Biochemist: The target is a DUF4440 domain-containing protein from Bacteroidota, possibly just one domain of it, and the binder is a 70-residue minibinder.

Target: MKKLIVVFLTSLFFFSSCKTGKETRMNQWKEEIRETEQTFAEMARKEGIPKAFLTYADDNAVILRNKQLIKWKQAIQDFYSRQITPKEQVSLTWKPDFVDVSSSGDLGYTYGSYQYTVTDSLGNTKTSEGIFHTVWKRQSDGSWRFVWD

Starting binder: MNALDDENRLRIEVLADRVLEKARARLAAGEDPAQAERMAREAEEAKRRYQEGELDGIDALRELYRTLDQ

A model of the two together, with the target as the first chain:
Amino acid sequence: MKKLIVVFLTSLFFFSSCKTGKETRMNQWKEEIRETEQTFAEMARKEGIPKAFLTYADDNAVILRNKQLIKWKQAIQDFYSRQITPKEQVSLTWKPDFVDVSSSGDLGYTYGSYQYTVTDSLGNTKTSEGIFHTVWKRQSDGSWRFVWD
Amino acid sequence: MNALDDENRLRIEVLADRVLEKARARLAAGEDPAQAERMAREAEEAKRRYQEGELDGIDALRELYRTLDQ
Repeated sequence: MKKLIVVFLTSLFFFSSCKTGKETRMNQWKEEIRETEQTFAEMARKEGIPKAFLTYADDNAVILRNKQLIKWKQAIQDFYSRQITPKEQVSLTWKPDFVDVSSSGDLGYTYGSYQYTVTDSLGNTKTSEGIFHTVWKRQSDGSWRFVWD
Repeated sequence: MNALDDENRLRIEVLADRVLEKARARLAAGEDPAQAERMAREAEEAKRRYQEGELDGIDALRELYRTLDQ
């Protein structure tokens, strides 16, 4: 009877340790994705939208623009090379409301709201709001790049 | 992120308003009323053609910047 009780307690402790370890790893990956979204948004504000999207895009990334898929990083680069640099002040800001990640940490996704603001030379401002969805892929160096945006 | 579909739309709205403001200022100052009228028509037409799908956003922005520089 005493040996059976000891085995039961060690089994319970072992299962608890496994669950805690997995939860810790998944929470770390979620935090990494949140931080990546933050640095992505900061780069978009500081260095412009084209630079930020090209920096954070995976080689196999797809973006959705004007109801069309722009497939792979070279096409995304070509798309942004055609854009007209704004003479107005523009701002794209966003923060994820939700982050989740696969149990293996190979993929994660976010969604949330964004604001796009245009301010003319007279200080008049117009803002548009919407919802973003982004799929992130973990890179071999531990960084994250988006595969869908 | 569909956010950037809004980029061209919102920029076109702001630019068209700026062209109309510039045209109104020229009319108020008595500066070349025929040009001011042309500017206003060009801005409203570029915005309409964009909204109706006859003109893509890059071309609409290009037309509005050209009109603004008149």

What is the site like?

Structural biologist: The binder's first helix lies against target strands bearing Tyr114, Tyr116, Val118 and Lys126, while its third helix meets the target loop around Ile84. Every structure and binding effect we discuss is computed, not measured.

Biochemist: What happens with p.Asp5Thr, p.Asp6Ser and p.Arg11Ile, all in the first helix?

Structural biologist: Predicted affinity is far lower. Originally, Asp5 hydrogen-bonds to the backbone of target Asn66, Asp6 to target Tyr114 and Ser128, and Arg11 to the backbone of target Ile84. This candidate cannot be placed reliably, so its new contacts are unknown.

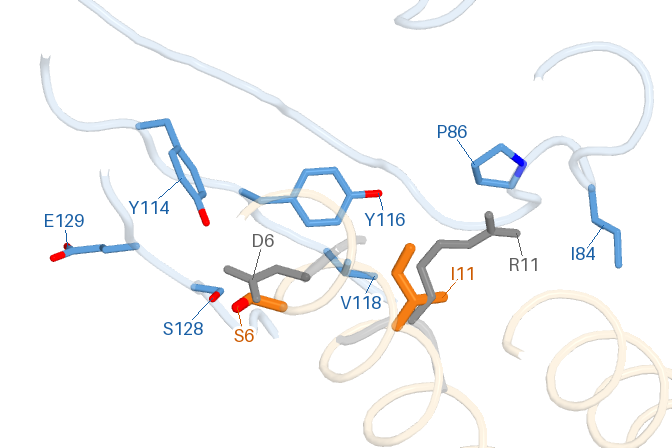
p.Arg11Ile and p.Asp6Ser overlaid on the earlier pose near target Ile84 and Tyr114, with old side chains gray, new ones orange and target residues blue. Each close-up shows one of several predicted models, with close polar atoms joined by dashes; the text counts only contacts that most of the models share.

Biochemist: And p.Asp5Asn, p.Leu10His, p.Arg11Asn and p.Tyr65Ala?

Structural biologist: They are expected to reduce affinity greatly. In the baseline, our best design so far, Leu10 rests against target Tyr116 and Val118, and Tyr65 hydrogen-bonds to target Lys87 and Glu88. No dependable pose emerges, perhaps because both contacting helices are disturbed.

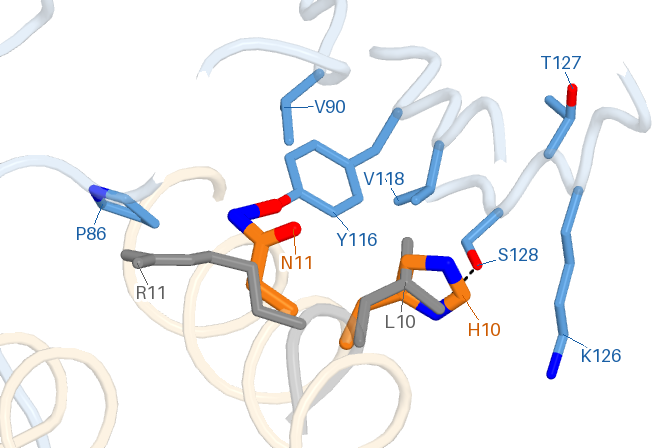
p.Leu10His and p.Arg11Asn near target Pro86, Tyr116 and Val118.

Biochemist: What about p.Asp6Trp with p.Ile58Glu?

Structural biologist: Predicted affinity is about unchanged, so the baseline stays. Trp6 trades hydrogen bonds for packing against target Ile49, Leu92, Tyr114 and Tyr116. In the third helix, Glu58 keeps contact with target Gln83 but loses Arg82 and Ile84. Gains and losses may cancel.

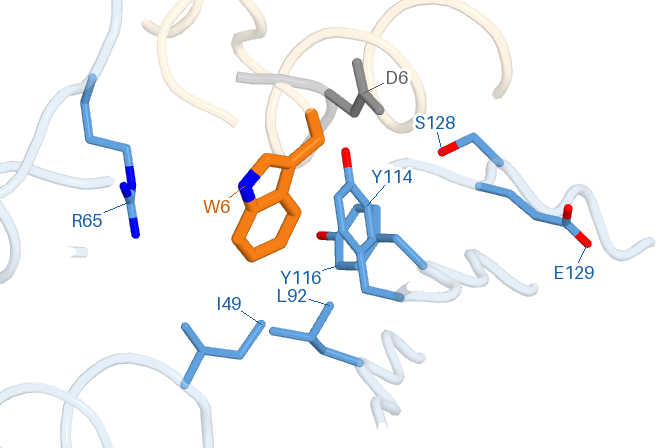
p.Asp6Trp near target Ile49, Leu92, Tyr114 and Tyr116.

Biochemist: How do p.Met1Arg, p.Leu10Ala, p.Leu15Thr and p.Asp17Lys fare?

Structural biologist: The calculation strongly disfavors them. Binder Met1 and Leu15 only graze the target, whereas Leu10 sits against its strands and Asp17 forms a salt bridge with its Lys126. The new pose is too uncertain to single out a cause.

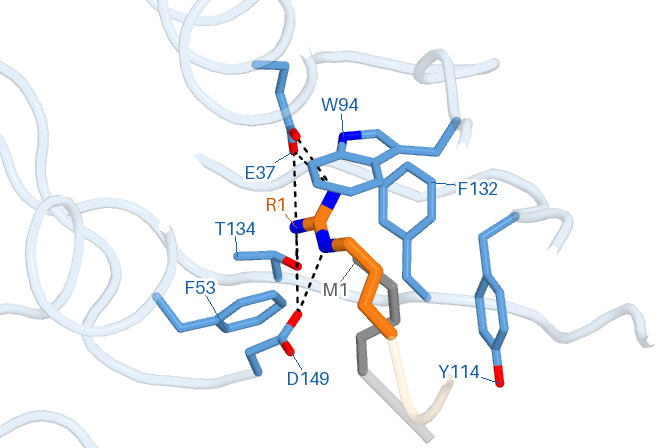
p.Met1Arg near target Phe53, Phe132 and Asp149.

Biochemist: And p.Glu13Lys with p.Asp17Ser?

Structural biologist: The predicted effect is strongly negative. Two acidic residues near target Lys126 disappear and a positive charge arrives. Repulsion might contribute, but without a trustworthy pose the contacts cannot settle it.

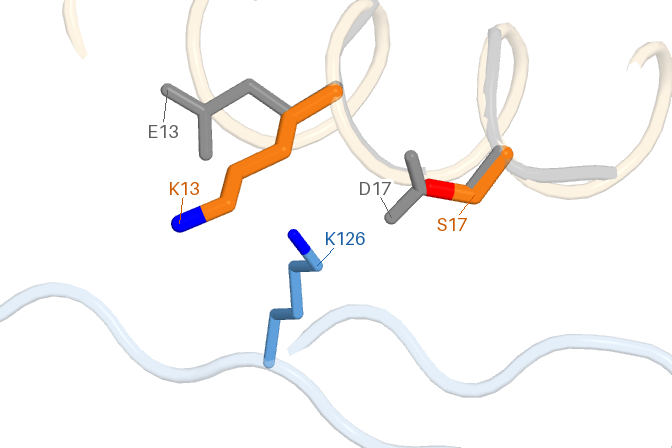
p.Asp17Ser and p.Glu13Lys overlaid on the earlier pose beside target Lys126.

Biochemist: What do p.Ala3Leu and p.Leu4Trp do?

Structural biologist: They are expected to enhance affinity, and both enter the baseline. At the start of the first helix, Leu3 keeps alanine's contact with target Tyr114, perhaps offering it more nonpolar surface. Trp4 retains target Arg65 but loses Phe53 and Leu92, so the contacts do not clearly explain the gain.

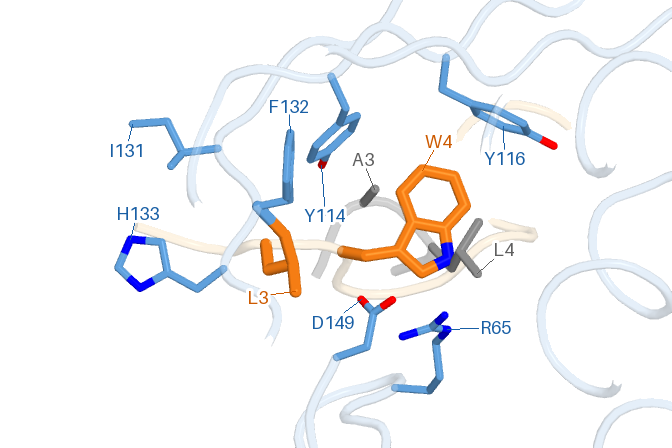
p.Leu4Trp and p.Ala3Leu near target Arg65 and Tyr114.

Biochemist: How about p.Arg9Asn and p.Arg11Met?

Structural biologist: They are expected to hurt considerably. Arg9 hydrogen-bonds to target Ser128, and Arg11 to the backbone of target Ile84. Methionine's side chain cannot donate that bond and asparagine may be too short, though the candidate's placement is unresolved.

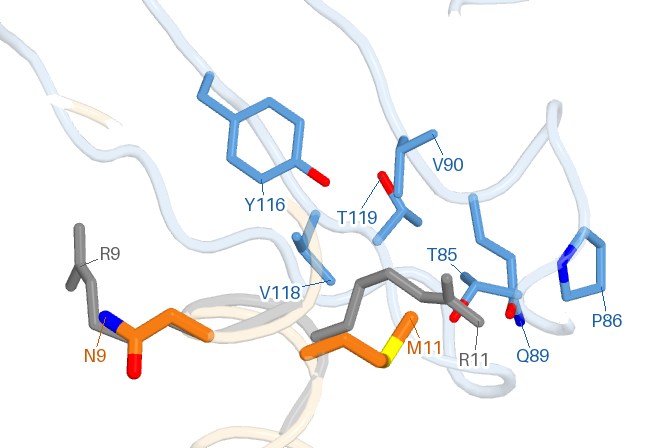
p.Arg11Met and p.Arg9Asn near target Pro86, Tyr116 and Val118.

Biochemist: And p.Leu3Pro with p.Glu7Arg?

Structural biologist: Predicted affinity is much lower. Leu3 lies against target Tyr114, while Glu7 only brushes target Ile49 and Tyr116. Proline could distort the start of the helix, or the charge reversal could matter; no reliable pose distinguishes these possibilities.

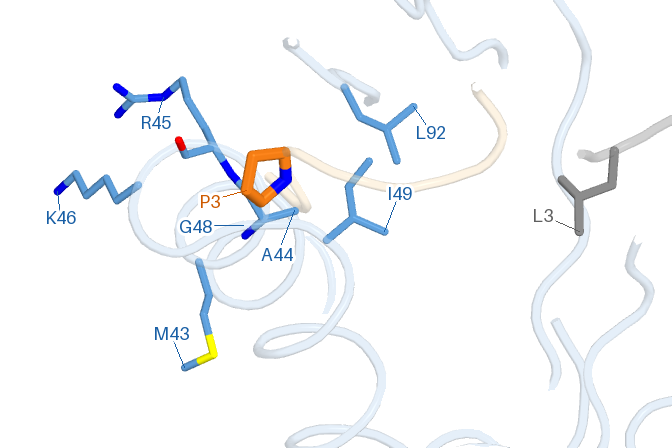
p.Leu3Pro overlaid on the earlier pose near target Ile49 and Leu92.

Biochemist: What follows from p.Trp4Gly, p.Arg18His and p.Ile58Gln?

Structural biologist: The predicted effect is positive, and all three are kept. Where isoleucine only packs, Gln58 hydrogen-bonds to target Gln83 and the Ile84 backbone, so an amide plausibly suits this loop. Gly4 largely releases target Arg65, and His18 preserves contact with target Leu122. Their individual contributions cannot be separated.

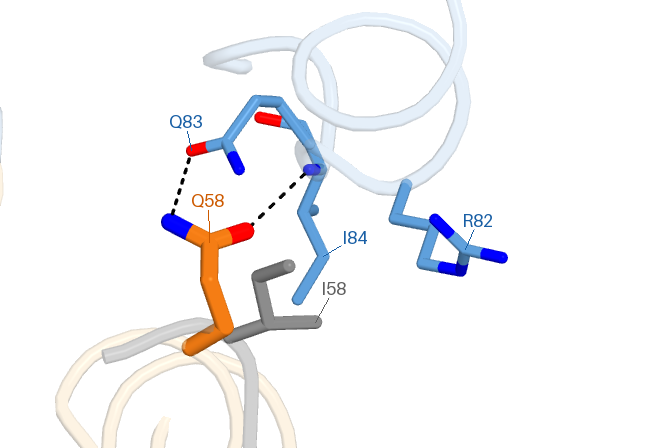
p.Ile58Gln beside target Arg82, Gln83 and Ile84.

Biochemist: What about p.Leu3Lys and p.Leu10Met?

Structural biologist: This candidate is disfavored by the calculation. Lys3 leaves leucine's partners, target Ile49, Leu92 and Tyr116, and forms salt bridges with target Glu37 and Asp149 amid aromatic residues. Burying its charge may cost more than the bridges repay. Met10 also loses target Val118.

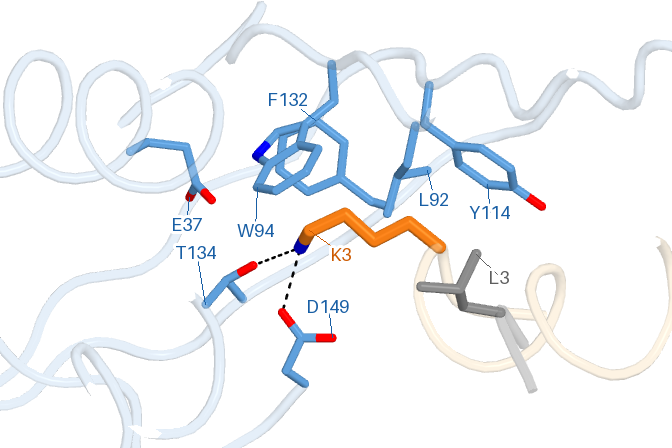
p.Leu3Lys near target Glu37, Trp94 and Asp149.

Biochemist: And p.Asp5Tyr, p.Glu13Asp, p.Val14Asn and p.Glu21Leu?

Structural biologist: Together they are expected to reduce affinity. Tyr5 gains packing against target Leu92 and Tyr116, which binder Leu3 loses, suggesting competition. Asp13 still meets target Lys126, but Asn14 loses target Asp120, and Leu21 cannot keep glutamate's hydrogen bond to target Asn124.

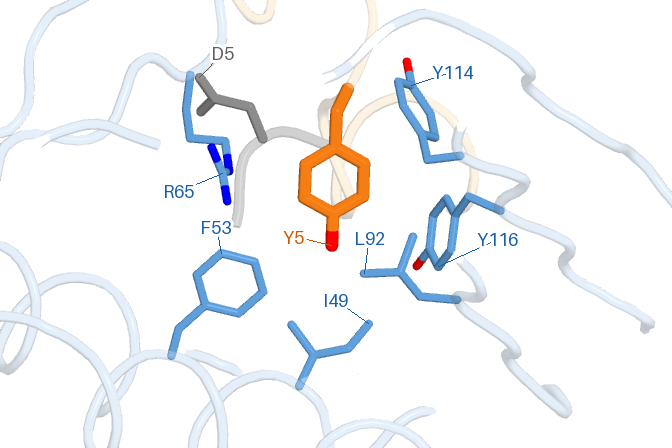
p.Asp5Tyr near target Arg65, Leu92 and Tyr114, with the old binder overlaid on the new pose.

Biochemist: How do p.Leu3Ala, p.His18Arg and p.Gln58Leu compare?

Structural biologist: Predicted affinity is lower. Ala3 reaches target Leu92 and Tyr114 but misses Ile49 and Tyr116, and Leu58 touches the target loop without glutamine's hydrogen bonds. Either loss could matter, while Arg18 maintains contact with target Leu122.

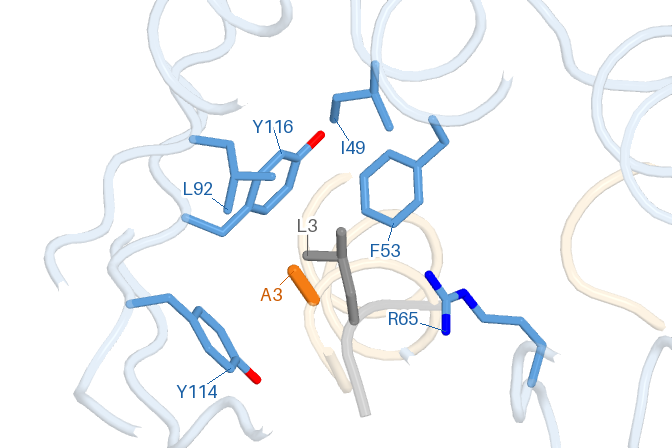
p.Leu3Ala near target Ile49, Leu92 and Tyr114.

Biochemist: What of p.Asp6Ile with p.Leu15Ala?

Structural biologist: The pair is expected to help and joins the baseline. Ile6 exchanges hydrogen bonds to target Tyr114 and Ser128 for packing against Tyr114 and Tyr116, whose rings plausibly suit a nonpolar neighbor. Binder position 15 stays peripheral, and binder Glu7 gains a salt bridge with target Arg65.

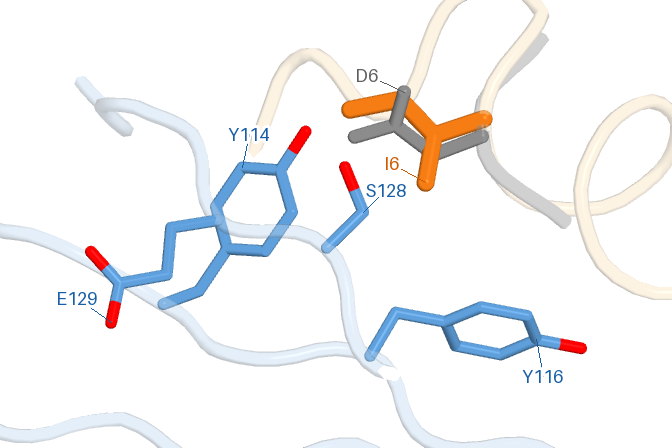
p.Asp6Ile beside target Tyr114, Tyr116 and Ser128.

Biochemist: And p.Leu10Ala with p.Glu37Lys?

Structural biologist: The predicted effect is roughly neutral, and neither is kept. Of leucine's broad strand contacts, Ala10 retains only target Tyr116, suggesting that bulk here is dispensable in this baseline. Binder position 37, in the second helix, has no persistent target contact either way.

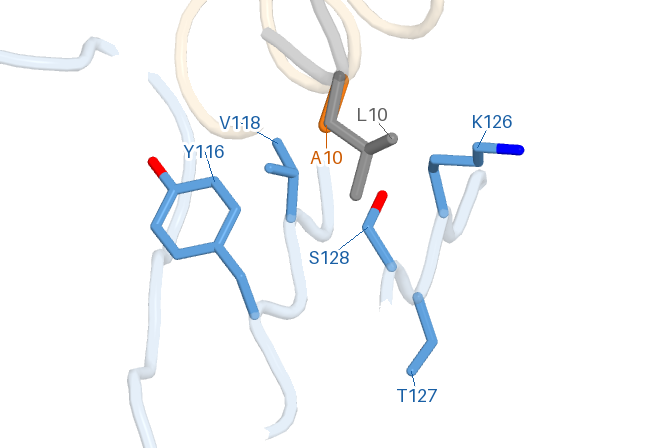
p.Leu10Ala near target Tyr116, Val118 and Lys126.

Biochemist: What about p.Glu7Asp and p.Asp69Asn?

Structural biologist: The predicted effect is negative. The shorter Asp7 loses the salt bridge to target Arg65, and neutral Asn69, in the third helix, loses the one to target Lys87. Either could contribute.

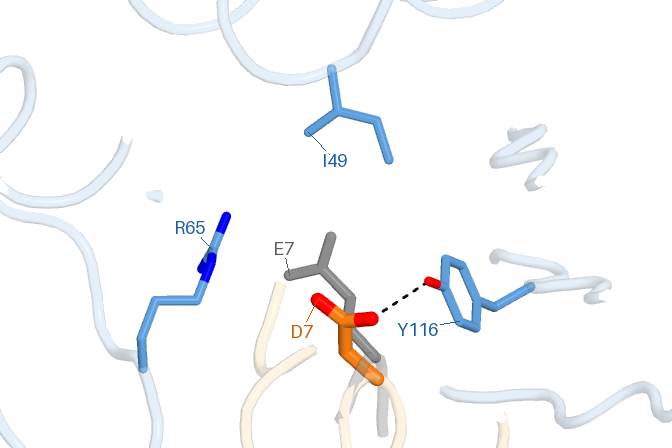
p.Glu7Asp near target Ile49, Arg65 and Tyr116.

Biochemist: And p.Met1Arg, p.Asp5Glu, p.Leu10Ala and p.Asp17Lys?

Structural biologist: This candidate is favored by the calculation and becomes the baseline. Arg1 keeps methionine's packing against target Phe53, Tyr114 and Phe132 and adds a salt bridge to Asp149, despite the nearby positive charge of target Arg65. Glu5 makes a backbone hydrogen bond to target Asn66, Ala10 keeps only target Tyr116, and Lys17 swaps the bridge with target Lys126 for contact with Asn124. Three of these substitutions also appear in the strongly disfavored candidate containing p.Leu15Thr, so context evidently matters.

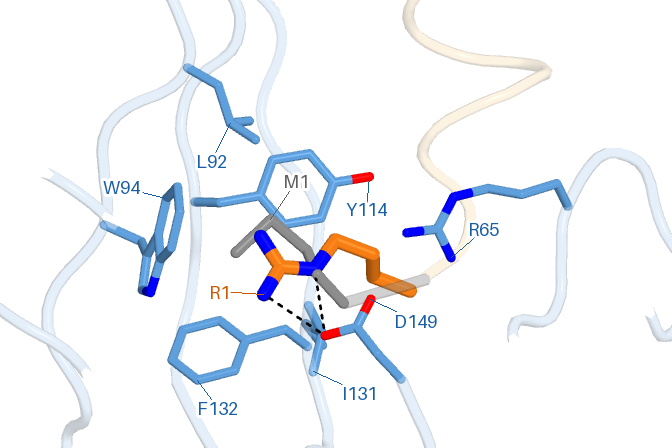
p.Met1Arg near target Arg65, Tyr114, Phe132 and Asp149.

Biochemist: Which design is best overall?

Structural biologist: That one, with predicted affinity far higher than at the start and a confidently modelled interface: RNLGEIENRARIEVAAKHVLEKARARLAAGEDPAQAERMAREAEEAKRRYQEGELDGQDALRELYRTLDQ

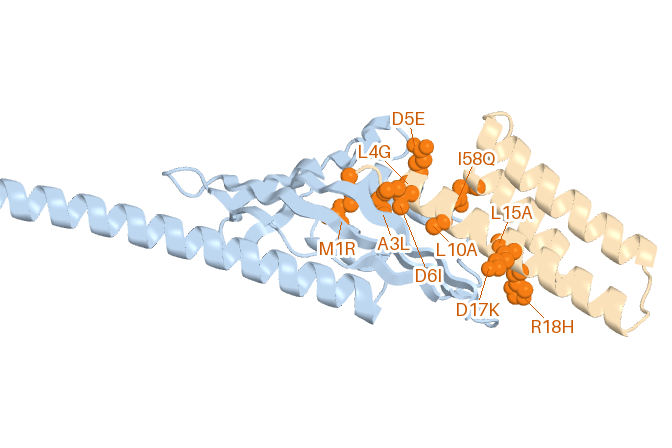
The final complex, with the target pale blue, the binder pale orange and side chains that differ from the start as orange spheres.

Biochemist: So what does this target want from a binder?

Structural biologist: The substitutions come in groups, so preferences at single positions are inferences. The predictions favor nonpolar binder residues, Leu3 and Ile6, on the target's aromatic surface around Tyr114 and Tyr116, with binder Arg1 reaching target Asp149. Along the target's Ile84 loop, they favor hydrogen bonds from binder Arg11, Gln58 and Tyr65, with acidic Asp69 facing target Lys87. Binder positions 4 and 10 can be small in a suitable context. The calculation disfavors candidates that replace binder Arg11, change Leu3 to proline, lysine or alanine, or shorten Glu7 while neutralizing Asp69.